# Side-chain swaps in a nanobody designed against an Erythrobacter DUF306 domain-containing protein

The target is a DUF306 domain-containing protein from Erythrobacter: MIGIAFLTLSAAAPPPFPSLAPSPTLEPEVENEIVVIGRQLRDWRGSWKLKDGAVVCKTRKSTGDKDIDAIGCDAMTSCMTPLVPEFVALEQMDLSRREMGNRLNAVLEQGNVGQCTFSRREEGIEALAAARRGDGS

The starting binder is a nanobody (VHH), numbered sequentially along its chain: QVQLQESGGGLVQAGGSLRLSCKASGITVESYKMTWYRQAPGKERELVALINVIDEIFTVDSVKGRFTISRDNVQNTVYLEMNNLKPEDTAVYYCNAKRFGRSVEYWGQGTQVTVSS

Predicted starting complex, target first:
């Protein structure tokens, strides 16, 4: 029968439920560090600009922790860099400040920059927490 | 053991309100991306709302302005406040906890919400 062969492909089914062993979720120390980093990153502020064909990010309100500040800027640069061709095209247009602002906002929205930075900051927090506490020593 | 326990579902008339709760044990909800999903009969499971570790919130357009997700870190509980309920909101609602980029993911058992016309 036609569709069944495709359903038996190995894409079936990791179980949705946890393993049999009572595992701590990547160790309590990592979990606690995620909370600490997350709370600090909530206060971070940064800005970006296009310079020489590249997105350049600067921390404007530091968390006091350079690794956490980098999460903010790395998310911003990585999410905006794919949009550089559109930023360059806008710079070459003779637009008023208001028109430039409107067009730029539309580019960012169409490029899903908000959703991208959302995900990248989560990824950065978890990676940093694991790096700081995952050695366990 | 990690458990996510949903509650607060039930039968409600259209236009009514419900508040769903997801009480967690064995994890700290503040360190997870917490998501409400729903699944209506014969349909695929769909995301409804989420809140992440830096308090960013996303809510799907079909429920925006009517549903609100929130987190109480002291009670280790996530809520879904549902207002102006419609028959198309009828579904089993599930709480989910996930870390980005990890295979570790936890699901609650679901709570039924039924909105009568």
């Amino acid at each position: 029968m036609i569709g069944i062969a495709f359903l038996t492909l190995s894409a079936a089914a990791p179980p949705p439920f946890p393993s049999l062993a009572p595992s701590p979720t990547l160790e309590p120390e990592v979990e606690n560090e995620i909370v600490v980093i997350g709370r600090q990153l909530r206060d971070w502020r940064g800005s970006w600009k296009l310079k020489d064909g590249a997105v350049v990010c600067k921390t404007r309100k530091s968390t006091g922790d350079k690794d956490i500040d980098a999460i903010g800027c790395d998310a911003m640069t990585s999410c905006m860099t794919p949009l550089v061709p559109e930023f360059v095209a806008l710079e070459q247009m003779d637009l008023s400040r208001r028109e430039m602002g409107n067009r730029l906002n539309a580019v960012l929205e169409q490029g899903n920059v908000g959703q991208c930075t959302f995900s990248r900051r989560e990824e950065g927090i978890e990676a940093l927490a694991a790096a700081r506490r995952g050695d366990g020593s | 053991q990690v458990q996510l326990q949903e509650s607060g579902g039930g039968l409600v008339q259209a236009g009514g309100s419900l508040r769903l709760s997801c009480k967690a044990s064995g994890i700290t909800v503040e360190s997870y991306k917490m998501t409400w999903y729903r699944q209506a009969p014969g349909k695929e499971r769909e995301l409804v709302a989420l809140i992440n570790v830096i308090d960013e919130i996303f809510t799907v357009d079909s429920v925006k302005g009517r549903f609100t997700i929130s987190r109480d870190n002291v009670q280790n509980t996530v809520y879904l406040e549902m207002n102006n309920l419609k028959p198309e909101d009828t579904a089993v609602y599930y709480c989910n906890a996930k870390r980005f980029g990890r295979s570790v993911e936890y699901w609650g058992q679901g709570t039924q919400v039924t909105v009568s016309s």

All structures and binding outcomes described here come from computation, and none has been measured experimentally.

## 1. Candidate S31->V/R99->A

The predicted effect of S31->V/R99->A on affinity is strongly detrimental. In the parent, here the starting design, S31 of CDR1 hydrogen-bonds to target E31 and rests against target I34. R99 of CDR3 lies against the same two residues and target E126. Valine replaces a hydroxyl with a branched nonpolar group, and alanine removes most of a long side chain. The candidate has no reliable binding pose, and the two effects cannot be separated, so it is discarded.

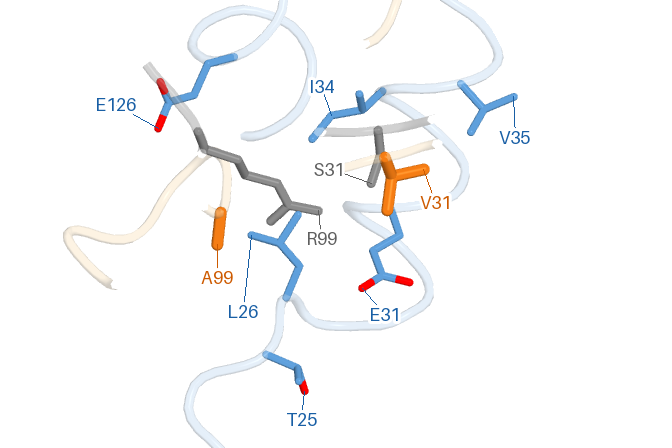
The S31->V/R99->A swaps near target E31, I34 and E126, with old side chains in gray, new ones in orange and target residues in blue. These views use one predicted model apiece and draw its polar contacts as dashes; the text counts only contacts that most of the models share.

## 2. Candidate N52->T/D55->N

N52->T/D55->N likely makes the nanobody a far looser binder than the parent in the model. Both positions are in CDR2, where N52 touches target F118 and hydrogen-bonds to target E122, and D55 forms a salt bridge with target R42. Threonine may be too short to keep the hydrogen bond, and asparagine keeps the shape of aspartate without its charge. Either could matter, but the placement of the candidate is too uncertain to tell. The parent stays.

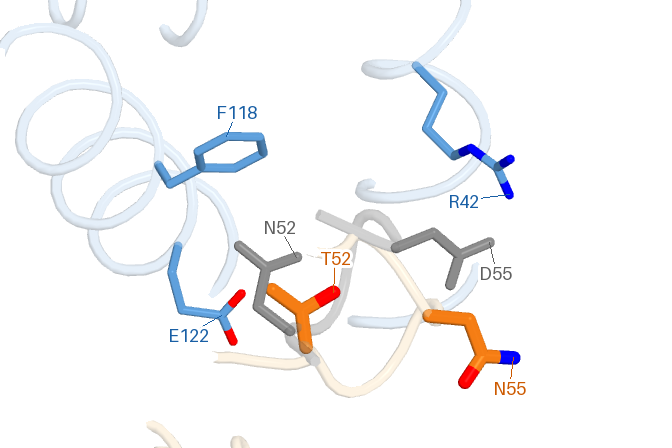
The N52->T/D55->N swaps with target R42, F118 and E122.

## 3. Candidate R99->Y

Once R99->Y is introduced, the nanobody is predicted to become a much weaker binder. The flexible arginine lies between target I34 and the acidic E31 and E126. A rigid aromatic ring may fit that space poorly, although no dependable pose is available to confirm this. The swap is not kept.

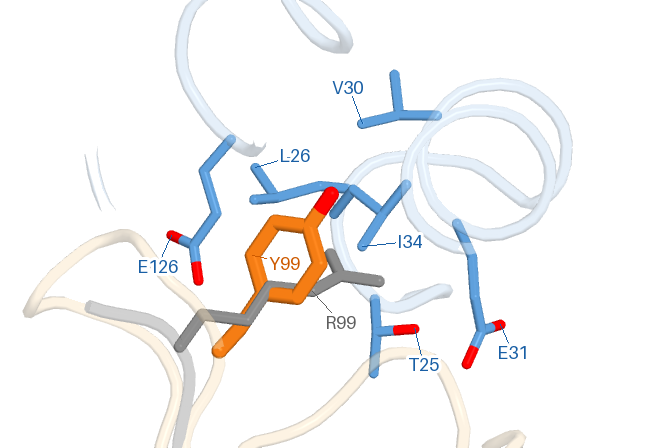
The R99->Y variant laid onto the parent's pose, with target L26, E31, I34 and E126.

## 4. Candidate E30->S/D55->G

After E30->S/D55->G, the binder is expected to hold the target far more loosely than the parent does. E30 of CDR1 rests on target V35 and forms salt bridges with target R39 and R42, while binder D55 also pairs with R42. The swaps remove both acids facing this basic stretch of helix, a plausible reason why the model finds no convincing pose. Their separate shares are unknown, and neither is carried forward.

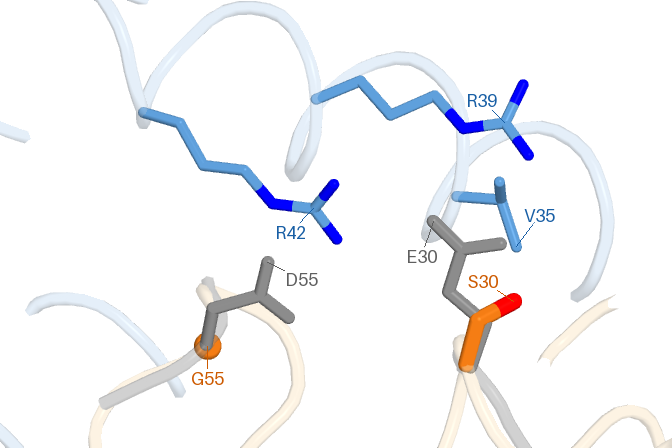
The E30->S/D55->G variant laid onto the parent's pose, with target V35, R39 and R42.

## 5. Candidate R99->N

R99->N is expected to weaken the complex with the target. Asparagine is short and polar, and probably cannot cover target I34 as the hydrocarbon stem of arginine does. This remains an inference, because the binding pose is again uncertain. The starting design remains the parent.

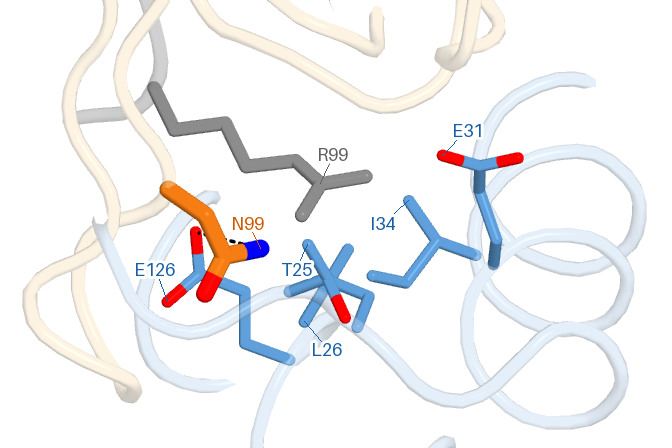
The R99->N swap with target L26, E31, I34 and E126.

## 6. Candidate S31->A

The likely effect of S31->A is that predicted binding gets much stronger. Alanine gives up the hydrogen bond to target E31 but sits against both E31 and I34 of the target. Elsewhere in the binder, Y32 comes into contact with target E31 and R99 gains a salt bridge to target E126, while F100 loses its backbone hydrogen bond to E126.

A small nonpolar group seems to suit this spot on the helix better than a hydroxyl, which is costly to strip of water. Valine accompanied a large predicted loss in candidate 1, so size may matter too, although that swap was not made alone. This candidate becomes the parent.

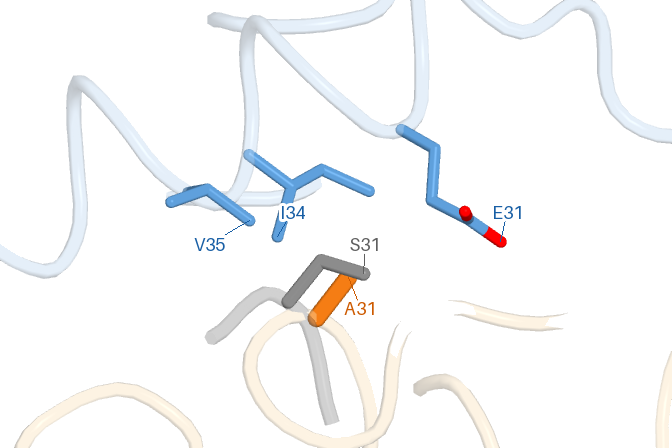
The S31->A swap with target E31, I34 and V35.

## 7. Candidate R99->L/F100->M

The computed effect of R99->L/F100->M on affinity is beneficial. At CDR3 position 99, leucine gives up the salt bridge to target E126, still touches I34 and E126, and adds target L26. M100 keeps the contact of phenylalanine with target E122 but not with E123, and the backbones of M100 and G101 hydrogen-bond to target E126. Binder N52 forms a hydrogen bond to target E122, and V53 meets target G38. Contacts of binder A31 with target E31 and of binder L50 with target F118 are lost.

Target L26 and I34 offer a nonpolar patch that leucine may fill better than bulky tyrosine, polar asparagine or tiny alanine. Neither swap is isolated, so the gain belongs to the pair, and both enter the parent.

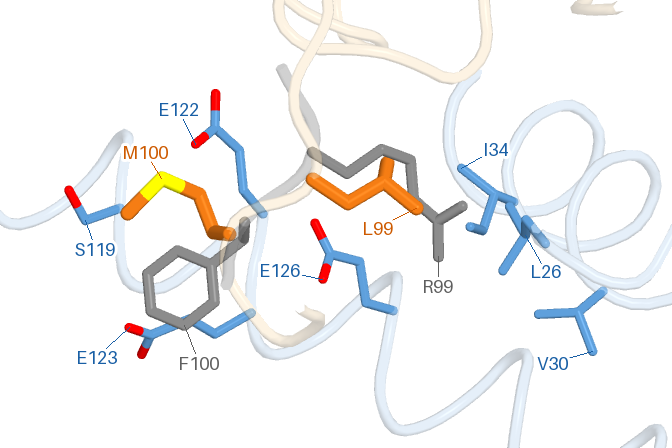
The R99->L/F100->M swaps with target L26, I34, E122, E123 and E126.

## 8. Candidate D55->W

D55->W likely makes the nanobody a looser binder than the parent in the model. Tryptophan still lies against target R42 but cannot form the salt bridge. Binder E30 also loses its bridge to R42, and binder V53 loses both its backbone hydrogen bond to R42 and its contact with target G38. New contacts from binder T28 and A31 to target E31 do not make up for this. The large neutral ring appears to unsettle the whole network around R42, and D55 is retained.

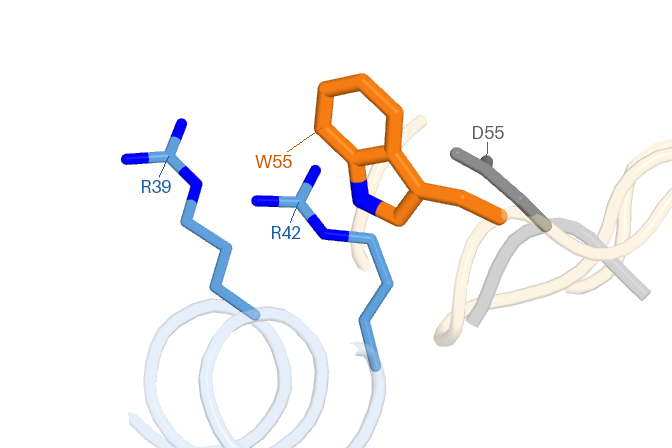
The D55->W swap with target R39 and R42.

## 9. Candidate E30->S/I54->L

Once E30->S/I54->L is introduced, the nanobody becomes a much weaker binder in the prediction. Serine only grazes target V35 and forms neither of the salt bridges to target R39 and R42. In CDR2, L54 keeps the contacts of isoleucine with target G38, L41, R42 and R121, and adds I125. Binder A31 gains contact with target E31, but V53 loses its hold on target G38 and R42. The missing salt bridges are the more plausible cause, although the swaps are not separated here. The parent is unchanged.

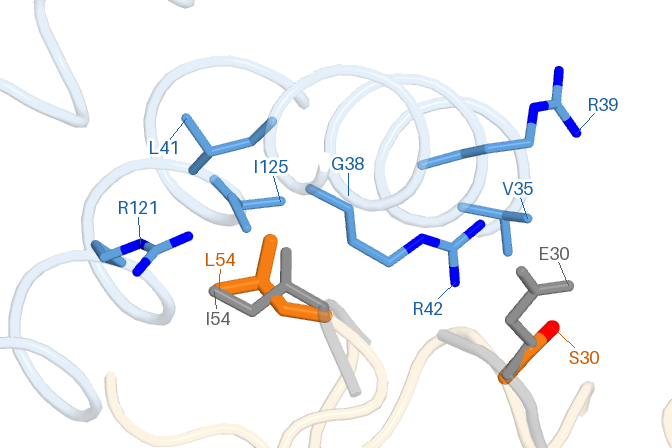
The E30->S/I54->L swaps with target V35, R39, L41, R42, R121 and I125.

## 10. Candidate Y106->F

After Y106->F, the binder is predicted to hold the target about as tightly as the parent does. Y106 of CDR3 only brushes P24 and T25 in a target loop, and phenylalanine rests on the neighbouring S23 instead. The hydroxyl appears to contribute little at this edge of the interface. The parent keeps Y106.

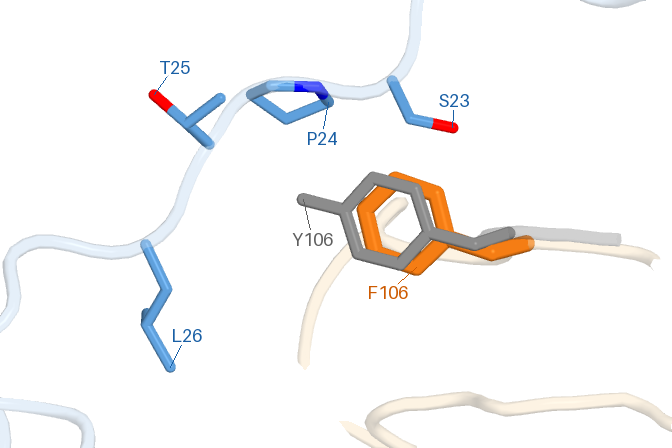
The Y106->F swap with target S23, P24, T25 and L26.

## 11. Candidate E56->N

E56->N is expected to leave the strength of the complex essentially unchanged. This CDR2 position stays against target F118 but loses its salt bridge to target R121, and binder V53 slips off target G38. The bridge seems dispensable, perhaps because water solvates the two charges about as well as they stabilize each other. The swap is not adopted.

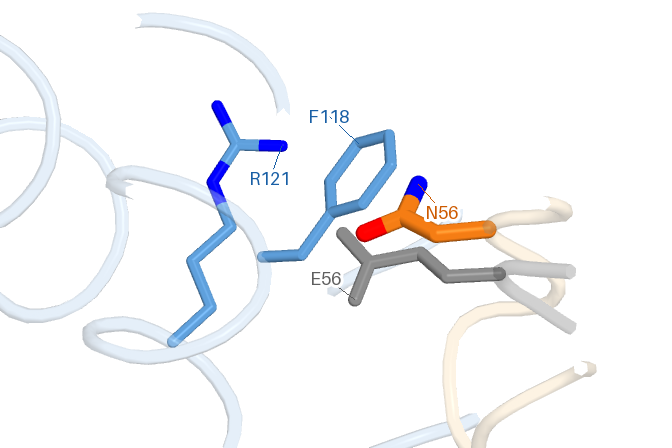
The E56->N swap with target F118 and R121.

## 12. Candidate T28->S

The likely effect of T28->S is that modelled binding gets weaker. T28 of CDR1 hydrogen-bonds to target E31 through both backbone and side chain, whereas serine keeps only the backbone bond. Binder A31 gains contact with target E31, but V53 loses target I34 and G38. Since both residues carry a hydroxyl, the methyl group of threonine may help to hold it in a bonding orientation. T28 stays.

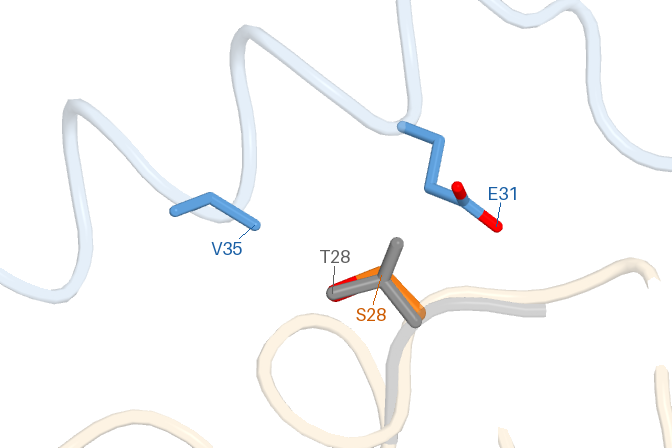
The T28->S swap with target E31 and V35.

## 13. Candidate E30->Q/E105->Q

The predicted effect of E30->Q/E105->Q on affinity is severely detrimental. Q30 still rests on target V35 but loses the salt bridges to target R39 and R42. In CDR3, the backbone hydrogen bond from position 105 to target S23 disappears. Binder V53 again parts from target G38 and R42. Binder T28 gains contact with target E31, and framework R71 no longer sits near the like-charged target R42, but neither change compensates.

Glutamine is nearly the same size as glutamate, which points to the importance of charge at position 30. A contribution from E105->Q cannot be excluded, and both swaps are dropped.

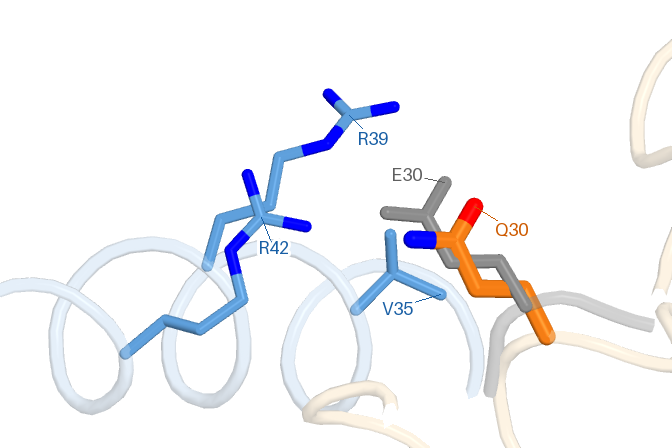
The E30->Q swap with target V35, R39 and R42.

## 14. Candidate A31->K/R102->I

A31->K/R102->I likely makes the nanobody a much looser binder than the parent, according to the model. In the parent, A31 sits against target I34, and R102 of CDR3 lies on L26 in the target loop. A long, charged lysine may crowd a site that appears to favor a small side chain, while isoleucine removes length and charge at 102. No trustworthy pose emerges to distinguish these effects, and the parent is retained.

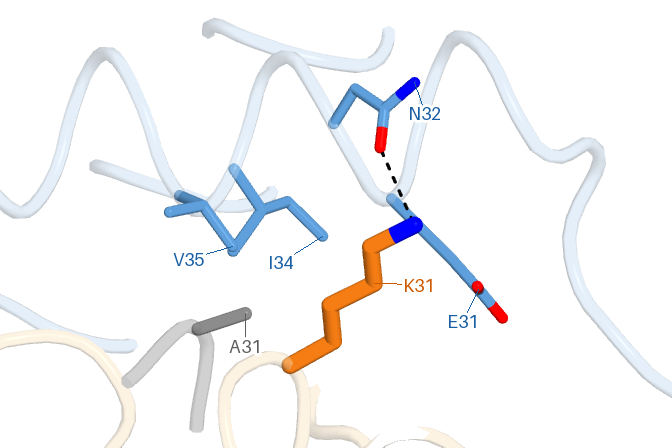
The A31->K swap with target E31, N32, I34 and V35.

## 15. Candidate D55->E

Once D55->E is introduced, the nanobody is predicted to be neither a tighter nor a weaker binder. Glutamate lies against target R42 and forms a salt bridge with it, just as aspartate does. Set beside the predicted losses in candidates with tryptophan, asparagine or glycine here, the last two in paired swaps, this suggests that negative charge matters more than exact length. The parent keeps D55.

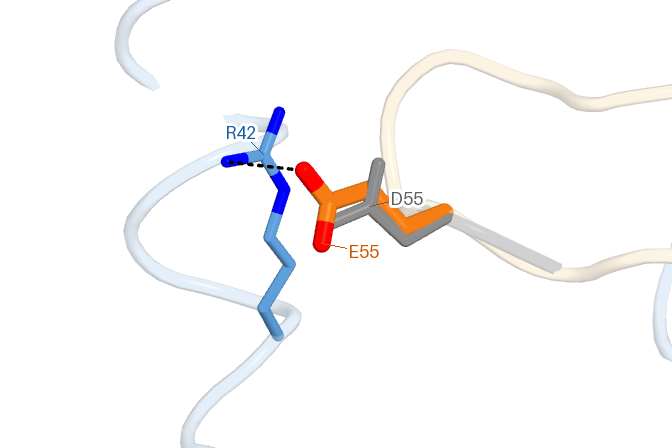
The D55->E swap with target R42.

## 16. Candidate K33->R/I54->L

After K33->R/I54->L, the binder is expected to hold the target more tightly than the parent does. At CDR1 position 33, arginine keeps the salt bridge of lysine to target E122, lies less closely against that residue and adds a hydrogen bond to target S119. Its guanidinium group can engage several partners at once. L54 again extends the contacts of isoleucine to target I125. Binder N52 loses its hydrogen bond to target E122, and V53 leaves target G38.

Either swap could supply the gain, and both are kept. The presence of L54 here supports the inference that E30->S drives the predicted loss in candidate 9.

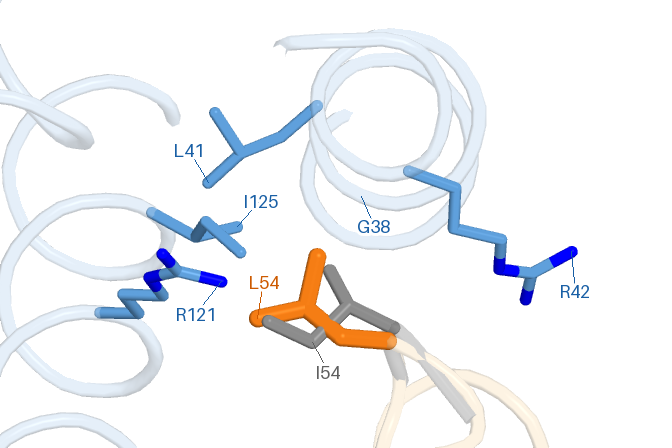
The I54->L swap with target G38, L41, R42, R121 and I125.

## The final design and what the target favors

Candidate 16 is the best design overall. It carries S31->A/K33->R/I54->L/R99->L/F100->M, has a confidently modelled interface and is predicted to bind far more strongly than the starting nanobody.

Its sequence is: QVQLQESGGGLVQAGGSLRLSCKASGITVEAYRMTWYRQAPGKERELVALINVLDEIFTVDSVKGRFTISRDNVQNTVYLEMNNLKPEDTAVYYCNAKLMGRSVEYWGQGTQVTVSS

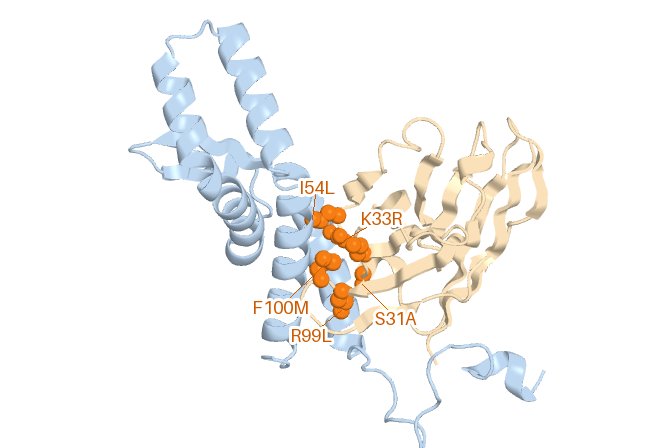
The whole final complex, with the target in pale blue, the binder in pale orange and side chains that differ from the start as orange spheres.

The predictions favor acidic side chains facing target R39 and R42. Every candidate lacking binder E30 fares far worse, though always with a second swap, and position 55 accepts either aspartate or glutamate. Near target E31 and I34, the preferred binder residues are threonine at 28, for its hydrogen bonds, and a small nonpolar alanine at 31.

The best design also places leucine at 99 against target L26 and I34, and leucine at 54 against target L41 and I125. Its R33 engages target S119 and E122, while the backbone of M100 and G101 bonds to target E126. These side chains arrive in pairs, so their individual worth is less certain. Binder positions 56 and 106 tolerate the swaps tried.

The predictions argue against removing the charge at binder 30 or 55, trimming T28 to serine, and placing tyrosine or asparagine at 99. With less certainty, they also disfavor side chains larger than alanine at 31.